The site on this target is mostly helical and mixes two kinds of chemistry. Greasy side chains, including phenylalanines, leucines, isoleucines and methionine, lie close to glutamates and lysines. A binder has to cover the greasy part with side chains that fit, and leave no charge or polar group stranded against it. The target is the NTP pyrophosphohydrolase MazG putative catalytic core domain-containing protein from Clostridium butyricum, and the binder is a nanobody.

Structures and binding outcomes alike are computed, with no measurement behind them. Whether any of these designs really binds is unknown.

Target sequence: MGFEFKKNDLEIKIAGNVFPIDYNEDFQNRCLEFSKKTMAMAEEIGNSSNDAEAVSKTCKYCKEATNTLLGDEKASEKIFANRQEKLTDCIDVISYIFEEVERYKNTEVNKIKNFAKKHTNSNNPQNRQQKRYGKKNR
Starting nanobody: QVQLQESGGGLVQPGGSLRLSCAASGSTSRIFAMGWYRQPPGKQREWVATILKYGFDFYADSVKGRFAISRDNAKNTVYLQMNDLKPEDTAVYYCNALEFFRPSWGQGTQVTVSS

The predicted pose of the binder on its target:
Amino acid sequence: MGFEFKKNDLEIKIAGNVFPIDYNEDFQNRCLEFSKKTMAMAEEIGNSSNDAEAVSKTCKYCKEATNTLLGDEKASEKIFANRQEKLTDCIDVISYIFEEVERYKNTEVNKIKNFAKKHTNSNNPQNRQQKRYGKKNR
Amino acid sequence: QVQLQESGGGLVQPGGSLRLSCAASGSTSRIFAMGWYRQPPGKQREWVATILKYGFDFYADSVKGRFAISRDNAKNTVYLQMNDLKPEDTAVYYCNALEFFRPSWGQGTQVTVSS
């Protein structure tokens, strides 16, 4: 069995569910959409007539944001299937998604750094004979 | 409540560079995004760049390749490096920070690009 491509860049696991994510332009655009919608929804929530309305709007937004970020219209339904939703739980889910994406990014950056170190450092076959002379005419 | 303090604006010649800073203070642990908007003279405020807490960065088309946003998490500070500045970049630049449903704004810092 030879080389096989990964099915997805990462999998985000929440409450026993698995959400595959490809770290591509579409995902990055969903993250930008999230940030812009947060700006717009903050004003709408601030215009609520009472605390219960504000909480209700915030929970609705959090569920929509979760579905958008995970690319699954039923993600929040799956995540909260057998539990009563709390606002803090919805916020924690969004924070976790971004933490997992950051971990993936950092792992990929570290692979690049480790590759560069390996090729610049130590296993040069010529380390017995260090050439001081090769740059006379440069 | 989050308070934002901007700095780094000024007068610069076309082709020059400036670095804007925005320090966030107060209850900063719930900030998910910080960014920059600008208001050119006589025009509406427009989006410039956004950085999410965990490192995603996004730019308006007009500044891609010239501007870079970055964040120092230890200082709760974001920076906007502005290179190859043009007269149309003249504006008051505003920093903002987003808690999940609550935006905060700085007071603005003037950037003037003049021949």
């Amino acid at each position: 069995m030879g080389f096989e491509f990964k099915k997805n860049d990462l999998e985000i696991k929440i409450a026993g569910n698995v959400f595959p994510i490809d770290y591509n332009e579409d995902f990055q655009n969903r993250c930008l959409e999230f940030s812009k919608k947060t700006m717009a929804m903050a004003e709408e929530i601030g215009n609520s007539s009472n605390d219960a309305e504000a909480v209700s709007k915030t929970c609705k937004y959090c569920k929509e944001a979760t579905n958008t970020l995970l690319g699954d219209e039923k993600a929040s339904e799956k995540i909260f299937a057998n539990r009563q939703e709390k606002l803090t739980d919805c916020i924690d889910v969004i924070s976790y998604i971004f933490e997992e994406v950051e971990r993936y990014k950092n792992t990929e950056v570290n692979k690049i750094k480790n590759f560069a170190k390996k090729h610049t450092n130590s296993n040069n076959p010529q380390n017995r004979q260090q050439k001081r002379y090769g740059k006379k005419n440069r | 409540q989050v308070q934002l303090q901007e700095s780094g604006g000024g007068l610069v010649q076309p082709g020059g560079s400036l670095r804007l800073s925005c320090a966030a203070s107060g209850s900063t642990s719930r900030i998910f995004a910080m960014g920059w908007y600008r208001q050119p003279p006589g025009k509406q405020r427009e989006w410039v760049a956004t950085i999410l807490k965990y490192g995603f960065d996004f730019y308006a088309d007009s500044v891609k390749g010239r501007f870079a946003i970055s964040r120092d998490n230890a200082k709760n500070t974001v920076y906007l490096q502005m290179n190859d500045l043009k007269p149309e970049d003249t504006a008051v630049y505003y920093c903002n920070a987003l808690e999940f449903f609550r935006p905060s704004w700085g007071q603005g810092t003037q950037v003037t690009v003049s021949s």

Numbering runs sequentially along each chain as shown, not by an antibody scheme. In the starting model, CDR2 laid L52, Y54, F56 and F58 across target residues from Y23 to L32 and from F98 to K105. CDR3 placed F100 among the target's F34, Y61, C62, I91 and I94, with F101 on T58, and L98 and P103 around M39. Framework residues W47 and W105 covered the edges.

Round 1 made two swaps, F56L in CDR2 and F100L in CDR3. F56 had touched the target's Y23, F27, Q28, C31 and K105, and F100 had sat in the F34/Y61/C62 pocket. The variant was predicted to bind less tightly than the running best, so the start was kept. The model did not settle on a placement for either leucine, so the contacts offer no explanation, and the pair does not show which swap was costly.

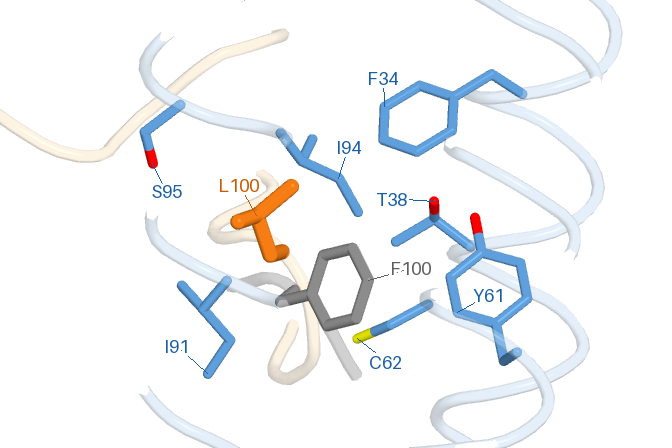
F100L near the target's F34, Y61, C62, I91 and I94, with the old side chain in gray, the new one in orange and the target's residues in blue. Here and below, any dashes link polar atoms that lie close in one sampled model; the discussion ignores those that don't recur across predictions.

Round 2 combined Y54R, F100N and F101Q. Y54 had rested on the target's F98, E99 and E102, F100 had filled its greasy pocket, and F101 had touched T58. The predicted effect on binding, judged against the running best, was a reduction, and the start stayed. No reliable contacts came out of the model. Polar amides probably suit the greasy CDR3 pocket poorly, though the three swaps cannot be separated.

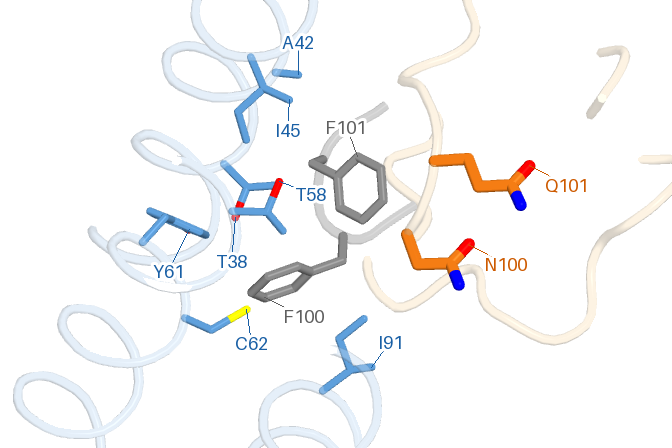
F100N and F101Q laid onto the earlier design's pose, near the target's T58, Y61, C62 and I91.

Round 3 combined F32I in CDR1 with F100L and F101L in CDR3. F32 had made no steady contact, while F100 and F101 had the contacts already described. With all three in place, the binder plausibly bound the target far better, by prediction, and this became the running best. I32 now met the target's F34 and F98. L101 took over much of the pocket, touching F34, T38, Y61, C62 and I94, while L100 moved to S95. The likely gain was a better-shared greasy contact, but the credit belongs to the set.

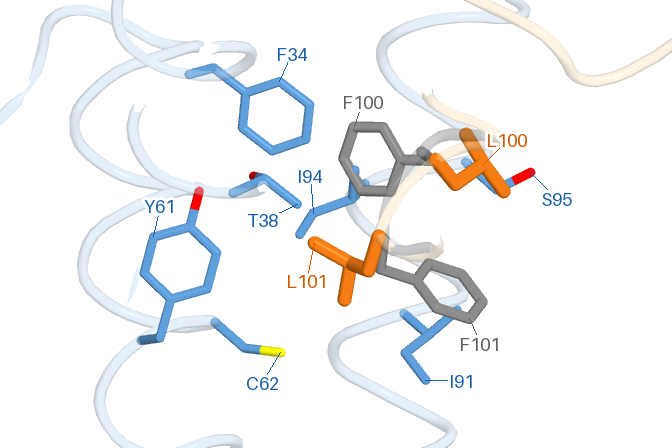
F101L and F100L, with the old binder laid onto the new pose, near the target's F34, Y61, C62, I94 and S95.

Round 4 combined G55Y and F56D in CDR2 with P103K in CDR3. In the running best G55 had no steady contact, F56 touched the target's Y23 and Q28, and P103 touched M39 and A42. The model had this variant binding far less tightly than the running best, which was kept. The new contacts could not be read with confidence. Charged side chains replacing greasy ones at 56 and 103 may have been part of the problem, but no single swap can be blamed.

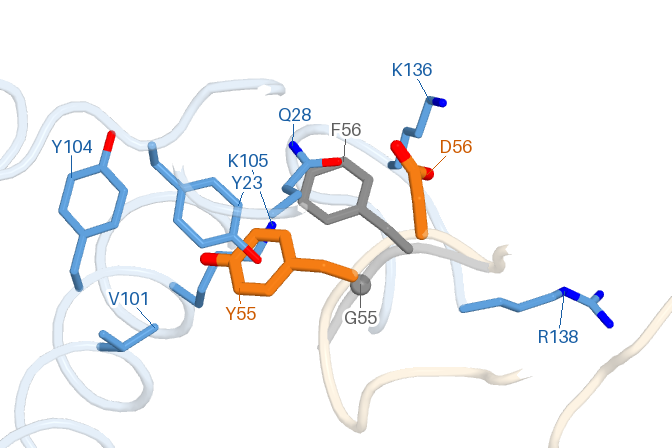
F56D and G55Y laid onto the earlier design's pose, near the target's Y23, Q28, K105 and R138.

Round 5 paired Y54F with P103A. Y54 had been touching the target's E102 and K105, and P103 its M39 and A42. The predicted effect, against the running best, was an improvement, and the pair was carried forward. The pose shifted. F54 now met C31, F98, V101 and E102, with a backbone hydrogen bond to K105, while A103 kept only M39. Losing the tyrosine's hydroxyl may have suited this greasy patch, though P103A came along with it.

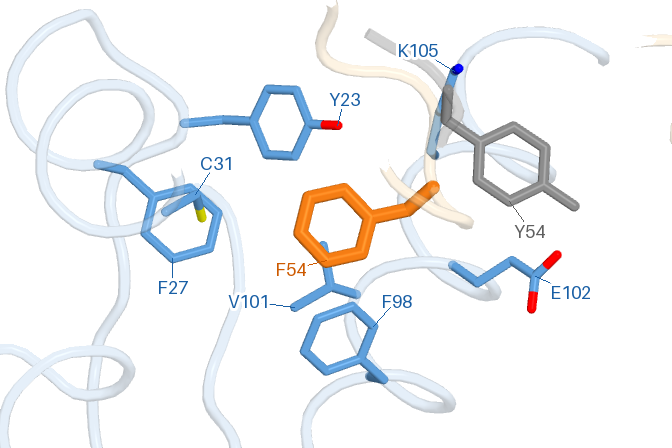
Y54F near the target's C31, F98, V101, E102 and K105.

Round 6 combined L52P and F58L in CDR2 with E99K in CDR3. L52 had touched the target's C31, F58 had covered Q28, C31 and L32, and E99 had only grazed T38 and A42. With these in place, the binder plausibly bound much worse, as modelled, and the running best stood. None of the three could be placed confidently. Proline's rigid ring may have disturbed the CDR2 backbone, but the other two swaps could also have contributed.

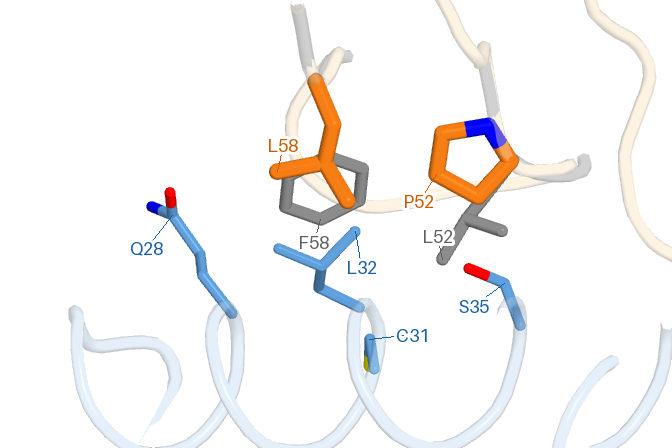
F58L and L52P laid onto the earlier design's pose, near the target's Q28, C31, L32 and S35.

Round 7 made one swap, N96G, at the start of CDR3, where N96 had touched the target's M39. The variant was predicted to bind less tightly than the running best, which did not change. G96 made only marginal contact with M39, and in CDR2 the contacts of L52 and F54 with C31, and of K53 with F98, disappeared. Glycine has no side chain to cover the methionine, and its flexibility may have loosened the loop.

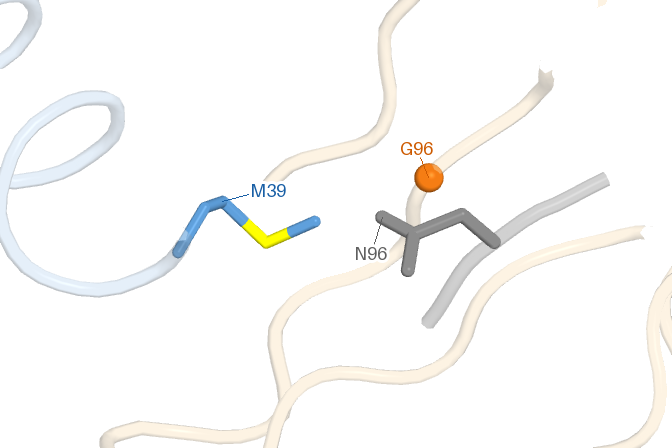
N96G near the target's M39.

Round 8 tried L98Y in CDR3, where L98 had touched the target's T38 and M39. The predicted effect on binding was a reduction relative to the running best, which was kept. Y98 held M39 but not T38, A103 lost its own contact with M39, and the salt bridge between the binder's R45 and the target's E43 was gone. The larger, more polar side chain probably fitted this spot less well than leucine.

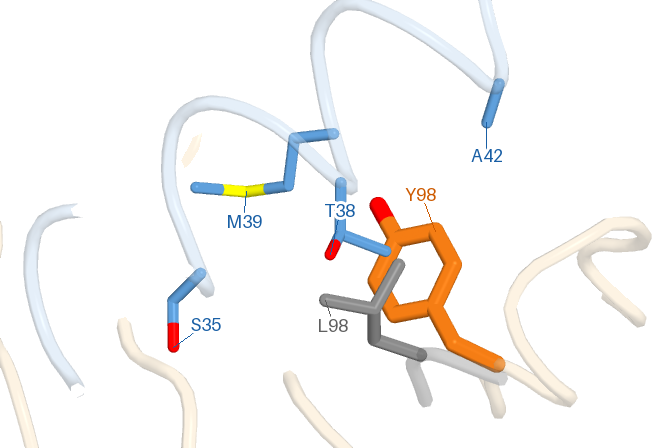
L98Y near the target's S35, T38, M39 and A42.

Round 9 combined F54V with L100H and R102F in CDR3. F54 had its broad contact around the target's F98, L100 had settled on F34, I91 and I94, and R102 had scarcely reached A42. With these in place, the binder plausibly bound far worse, by prediction, and the running best stayed. V54 no longer touched C31 or F98. H100 gained a hydrogen bond to S95 but lost F34 and I94, and F102 reached I91. Less greasy coverage is a likely cause, shared among the swaps.

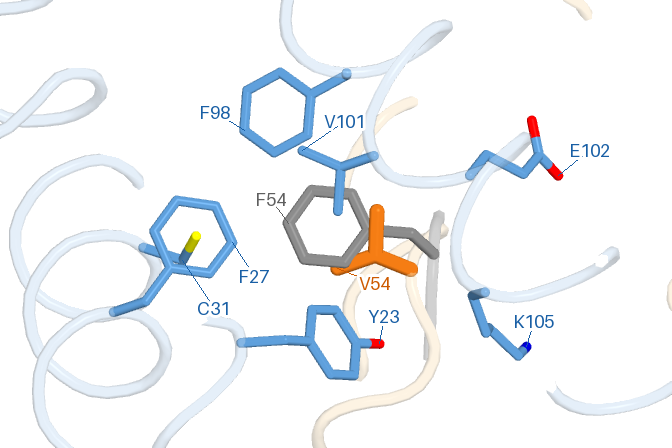
F54V near the target's C31, F98, V101, E102 and K105.

Round 10 paired F54I with F58M, both in CDR2. F54 had the contacts just described, and F58 covered the target's Q28, C31 and L32. The model had the variant binding far less tightly than the running best, so neither swap was kept. I54 held most of its contacts, losing E102, while M58 kept only L32. The thinner contact at 58 looks the likelier cause, though this round alone cannot prove it.

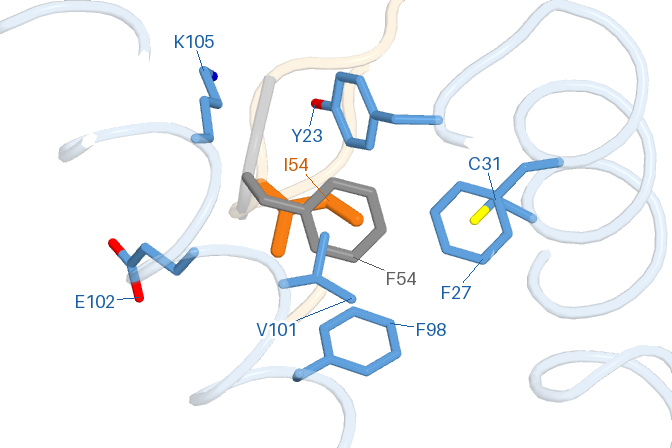
F54I near the target's C31, F98, V101, E102 and K105.

Round 11 was R102S alone, in CDR3, where R102 had just brushed the target's A42. The predicted effect, judged against the running best, was neutral, and the arginine was kept. S102 brushed A42 in the same way. A side chain this marginal to the interface probably has little influence on it.

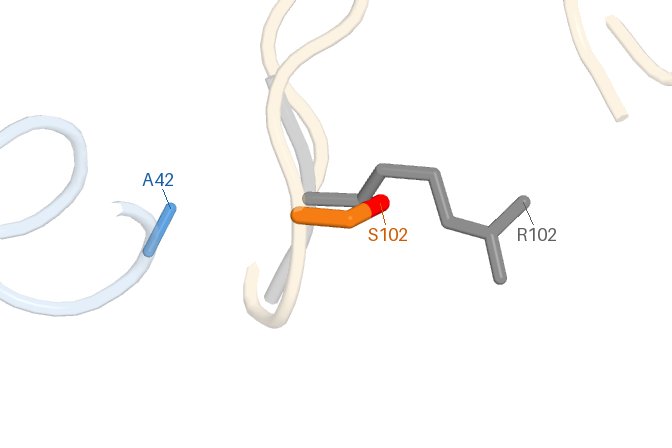
R102S near the target's A42.

Round 12 was K53Y in CDR2, where K53 had touched the target's F98. With it in place, the binder plausibly bound much worse, as modelled, and the lysine stayed. Y53 kept F98 and even added a hydrogen bond to E102, so its own contacts do not explain the result. The R45–E43 salt bridge was lost, which may be part of the cost.

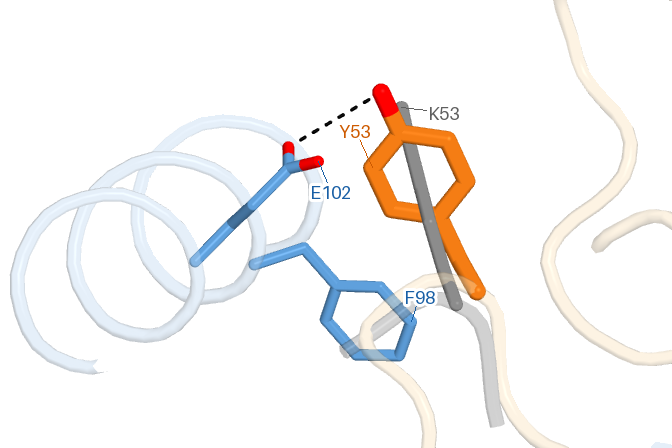
K53Y near the target's F98 and E102.

Round 13 was G55D, also in CDR2, where G55 had lightly met the target's K105. The variant was predicted to bind about as tightly as the running best, which was left unchanged. D55 formed a salt bridge with K105, while the backbone hydrogen bond from F54 to that same lysine was lost. The two changes may have roughly cancelled out.

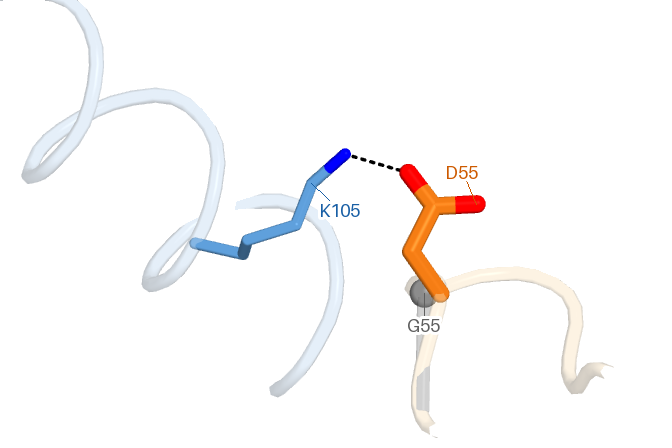
G55D near the target's K105.

Round 14 took F58M on its own, with F58 again covering the target's Q28, C31 and L32. The predicted effect on binding was a large reduction against the running best, and the phenylalanine stayed. M58 kept only L32. Methionine lacks the flat aromatic face that probably lets one side chain cover all three. This swap alone was costly enough that round 10 says little about F54I.

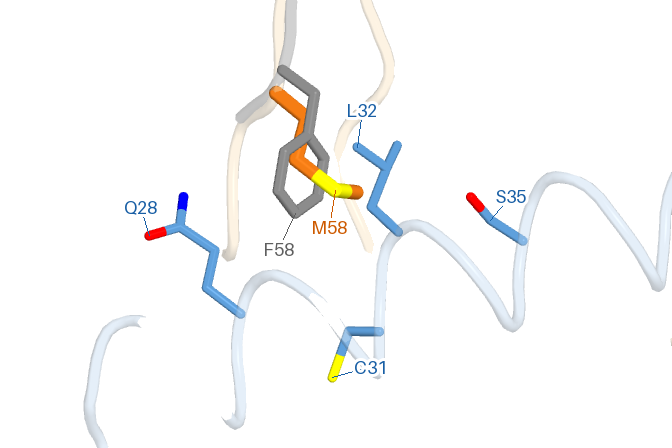
F58M near the target's Q28, C31, L32 and S35.

Round 15 paired L98F with R102S. L98 had touched the target's T38 and M39, and R102 had barely met A42. With both in place, the binder plausibly bound far worse, by prediction, and the running best held. F98 touched the same two residues, but W105 lost M39 and the R45–E43 salt bridge disappeared. R102S had been neutral alone, so suspicion falls on L98F, whose bulkier ring may have pushed its neighbors out of place.

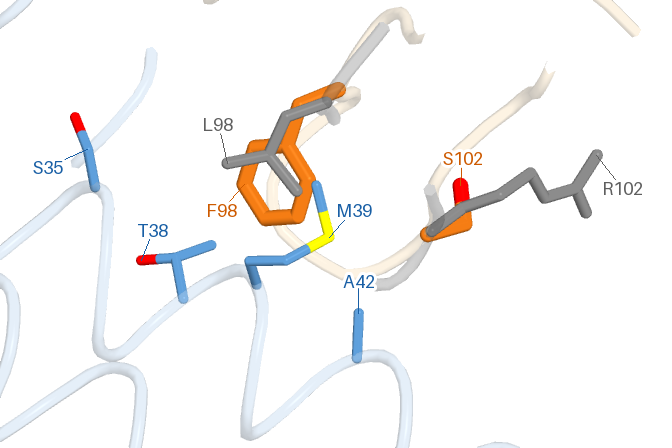
L98F and R102S near the target's S35, T38, M39 and A42.

Round 16 combined K53Y, F54Y and G55N, three neighbors in CDR2. K53 had touched the target's F98, F54 had its broad greasy contact, and G55 had lightly met K105. The model had the variant binding less tightly than the running best, which was kept. Y53 and N55 gained hydrogen bonds to S95 and E102 respectively, but Y54 lost C31, F98 and V101. The new polar contacts probably did not repay the lost greasy ones, with no swap singled out.

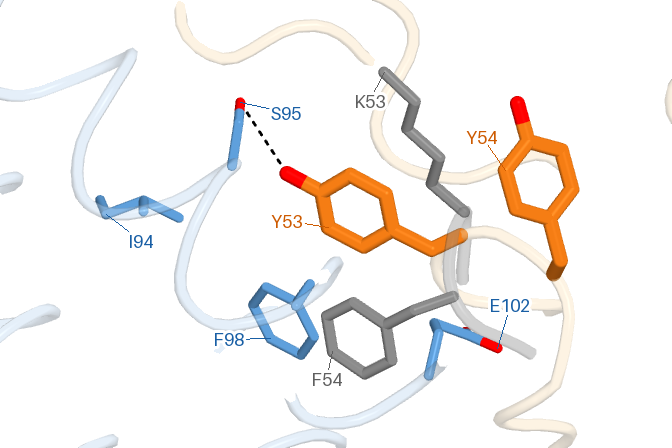
F54Y and K53Y, with the old binder laid onto the new pose, near the target's I94, S95, F98 and E102.

Round 17 was F56L alone in CDR2, where F56 had been touching the target's Y23, F27, Q28 and C31. The predicted effect, against the running best, was an improvement, and the leucine was carried forward. L56 kept only Q28 and C31, while L52 gained F98 and F54 lost C31. Fewer direct contacts do not explain a gain. The smaller side chain may simply have let its neighbors settle better.

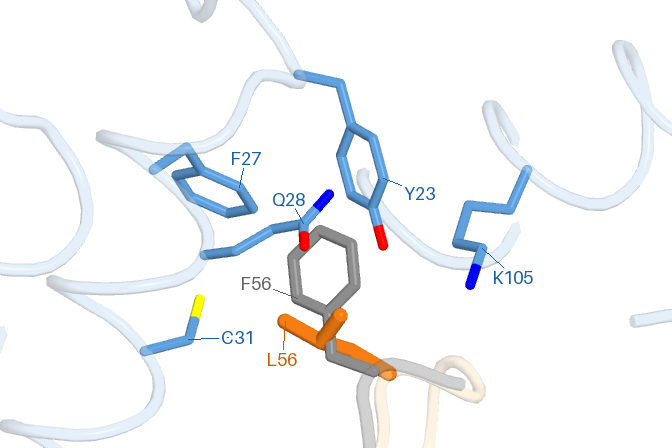
F56L near the target's Y23, F27, Q28, C31 and K105.

The overall best was the round 17 design, which carries F32I, Y54F, F56L, F100L, F101L and P103A and is predicted to bind far better than the start.

Final nanobody: QVQLQESGGGLVQPGGSLRLSCAASGSTSRIIAMGWYRQPPGKQREWVATILKFGLDFYADSVKGRFAISRDNAKNTVYLQMNDLKPEDTAVYYCNALELLRASWGQGTQVTVSS

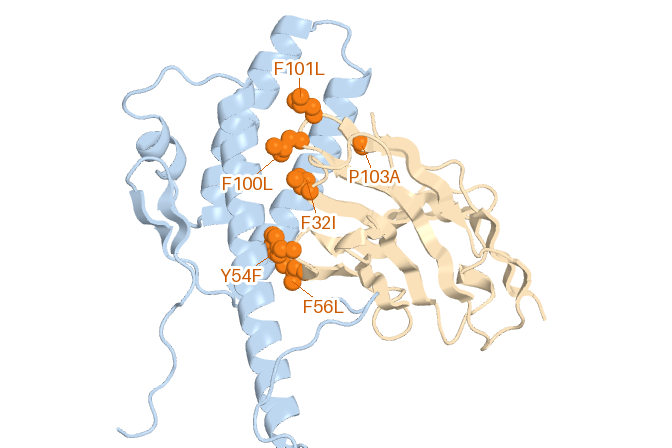
The whole final complex, with the target in pale blue, the binder in pale orange, and the side chains that differ from the start as orange spheres.

Taken together, the predictions favor a binder that meets this target with fitted greasy side chains and a few well-placed charges. The clearest requirement is an aromatic ring at 58, over Q28, C31 and L32, since methionine alone was costly there. Position 98 favors leucine against T38 and M39, with tyrosine worse and phenylalanine apparently so. K53 and N96 are best left alone. Leucine at 56 helped in the later background, although it had been part of a losing pair in the first round.

Other lessons rest on combined swaps and are less certain. Phenylalanine at 54, isoleucine at 32, leucines at 100 and 101 and alanine at 103 all arrived in winning sets, and the polar replacements tried at 54, 100 and 101 appeared only in losing ones. Charge seems useful at the rim, where R45 pairs with E43 and D57 with R138 in the final model. Positions 55 and 102 tolerated aspartate and serine without gain. The things to avoid are polar or charged groups facing the greasy pocket, oversized rings at 98, and new hydrogen bonds bought by giving up greasy contact.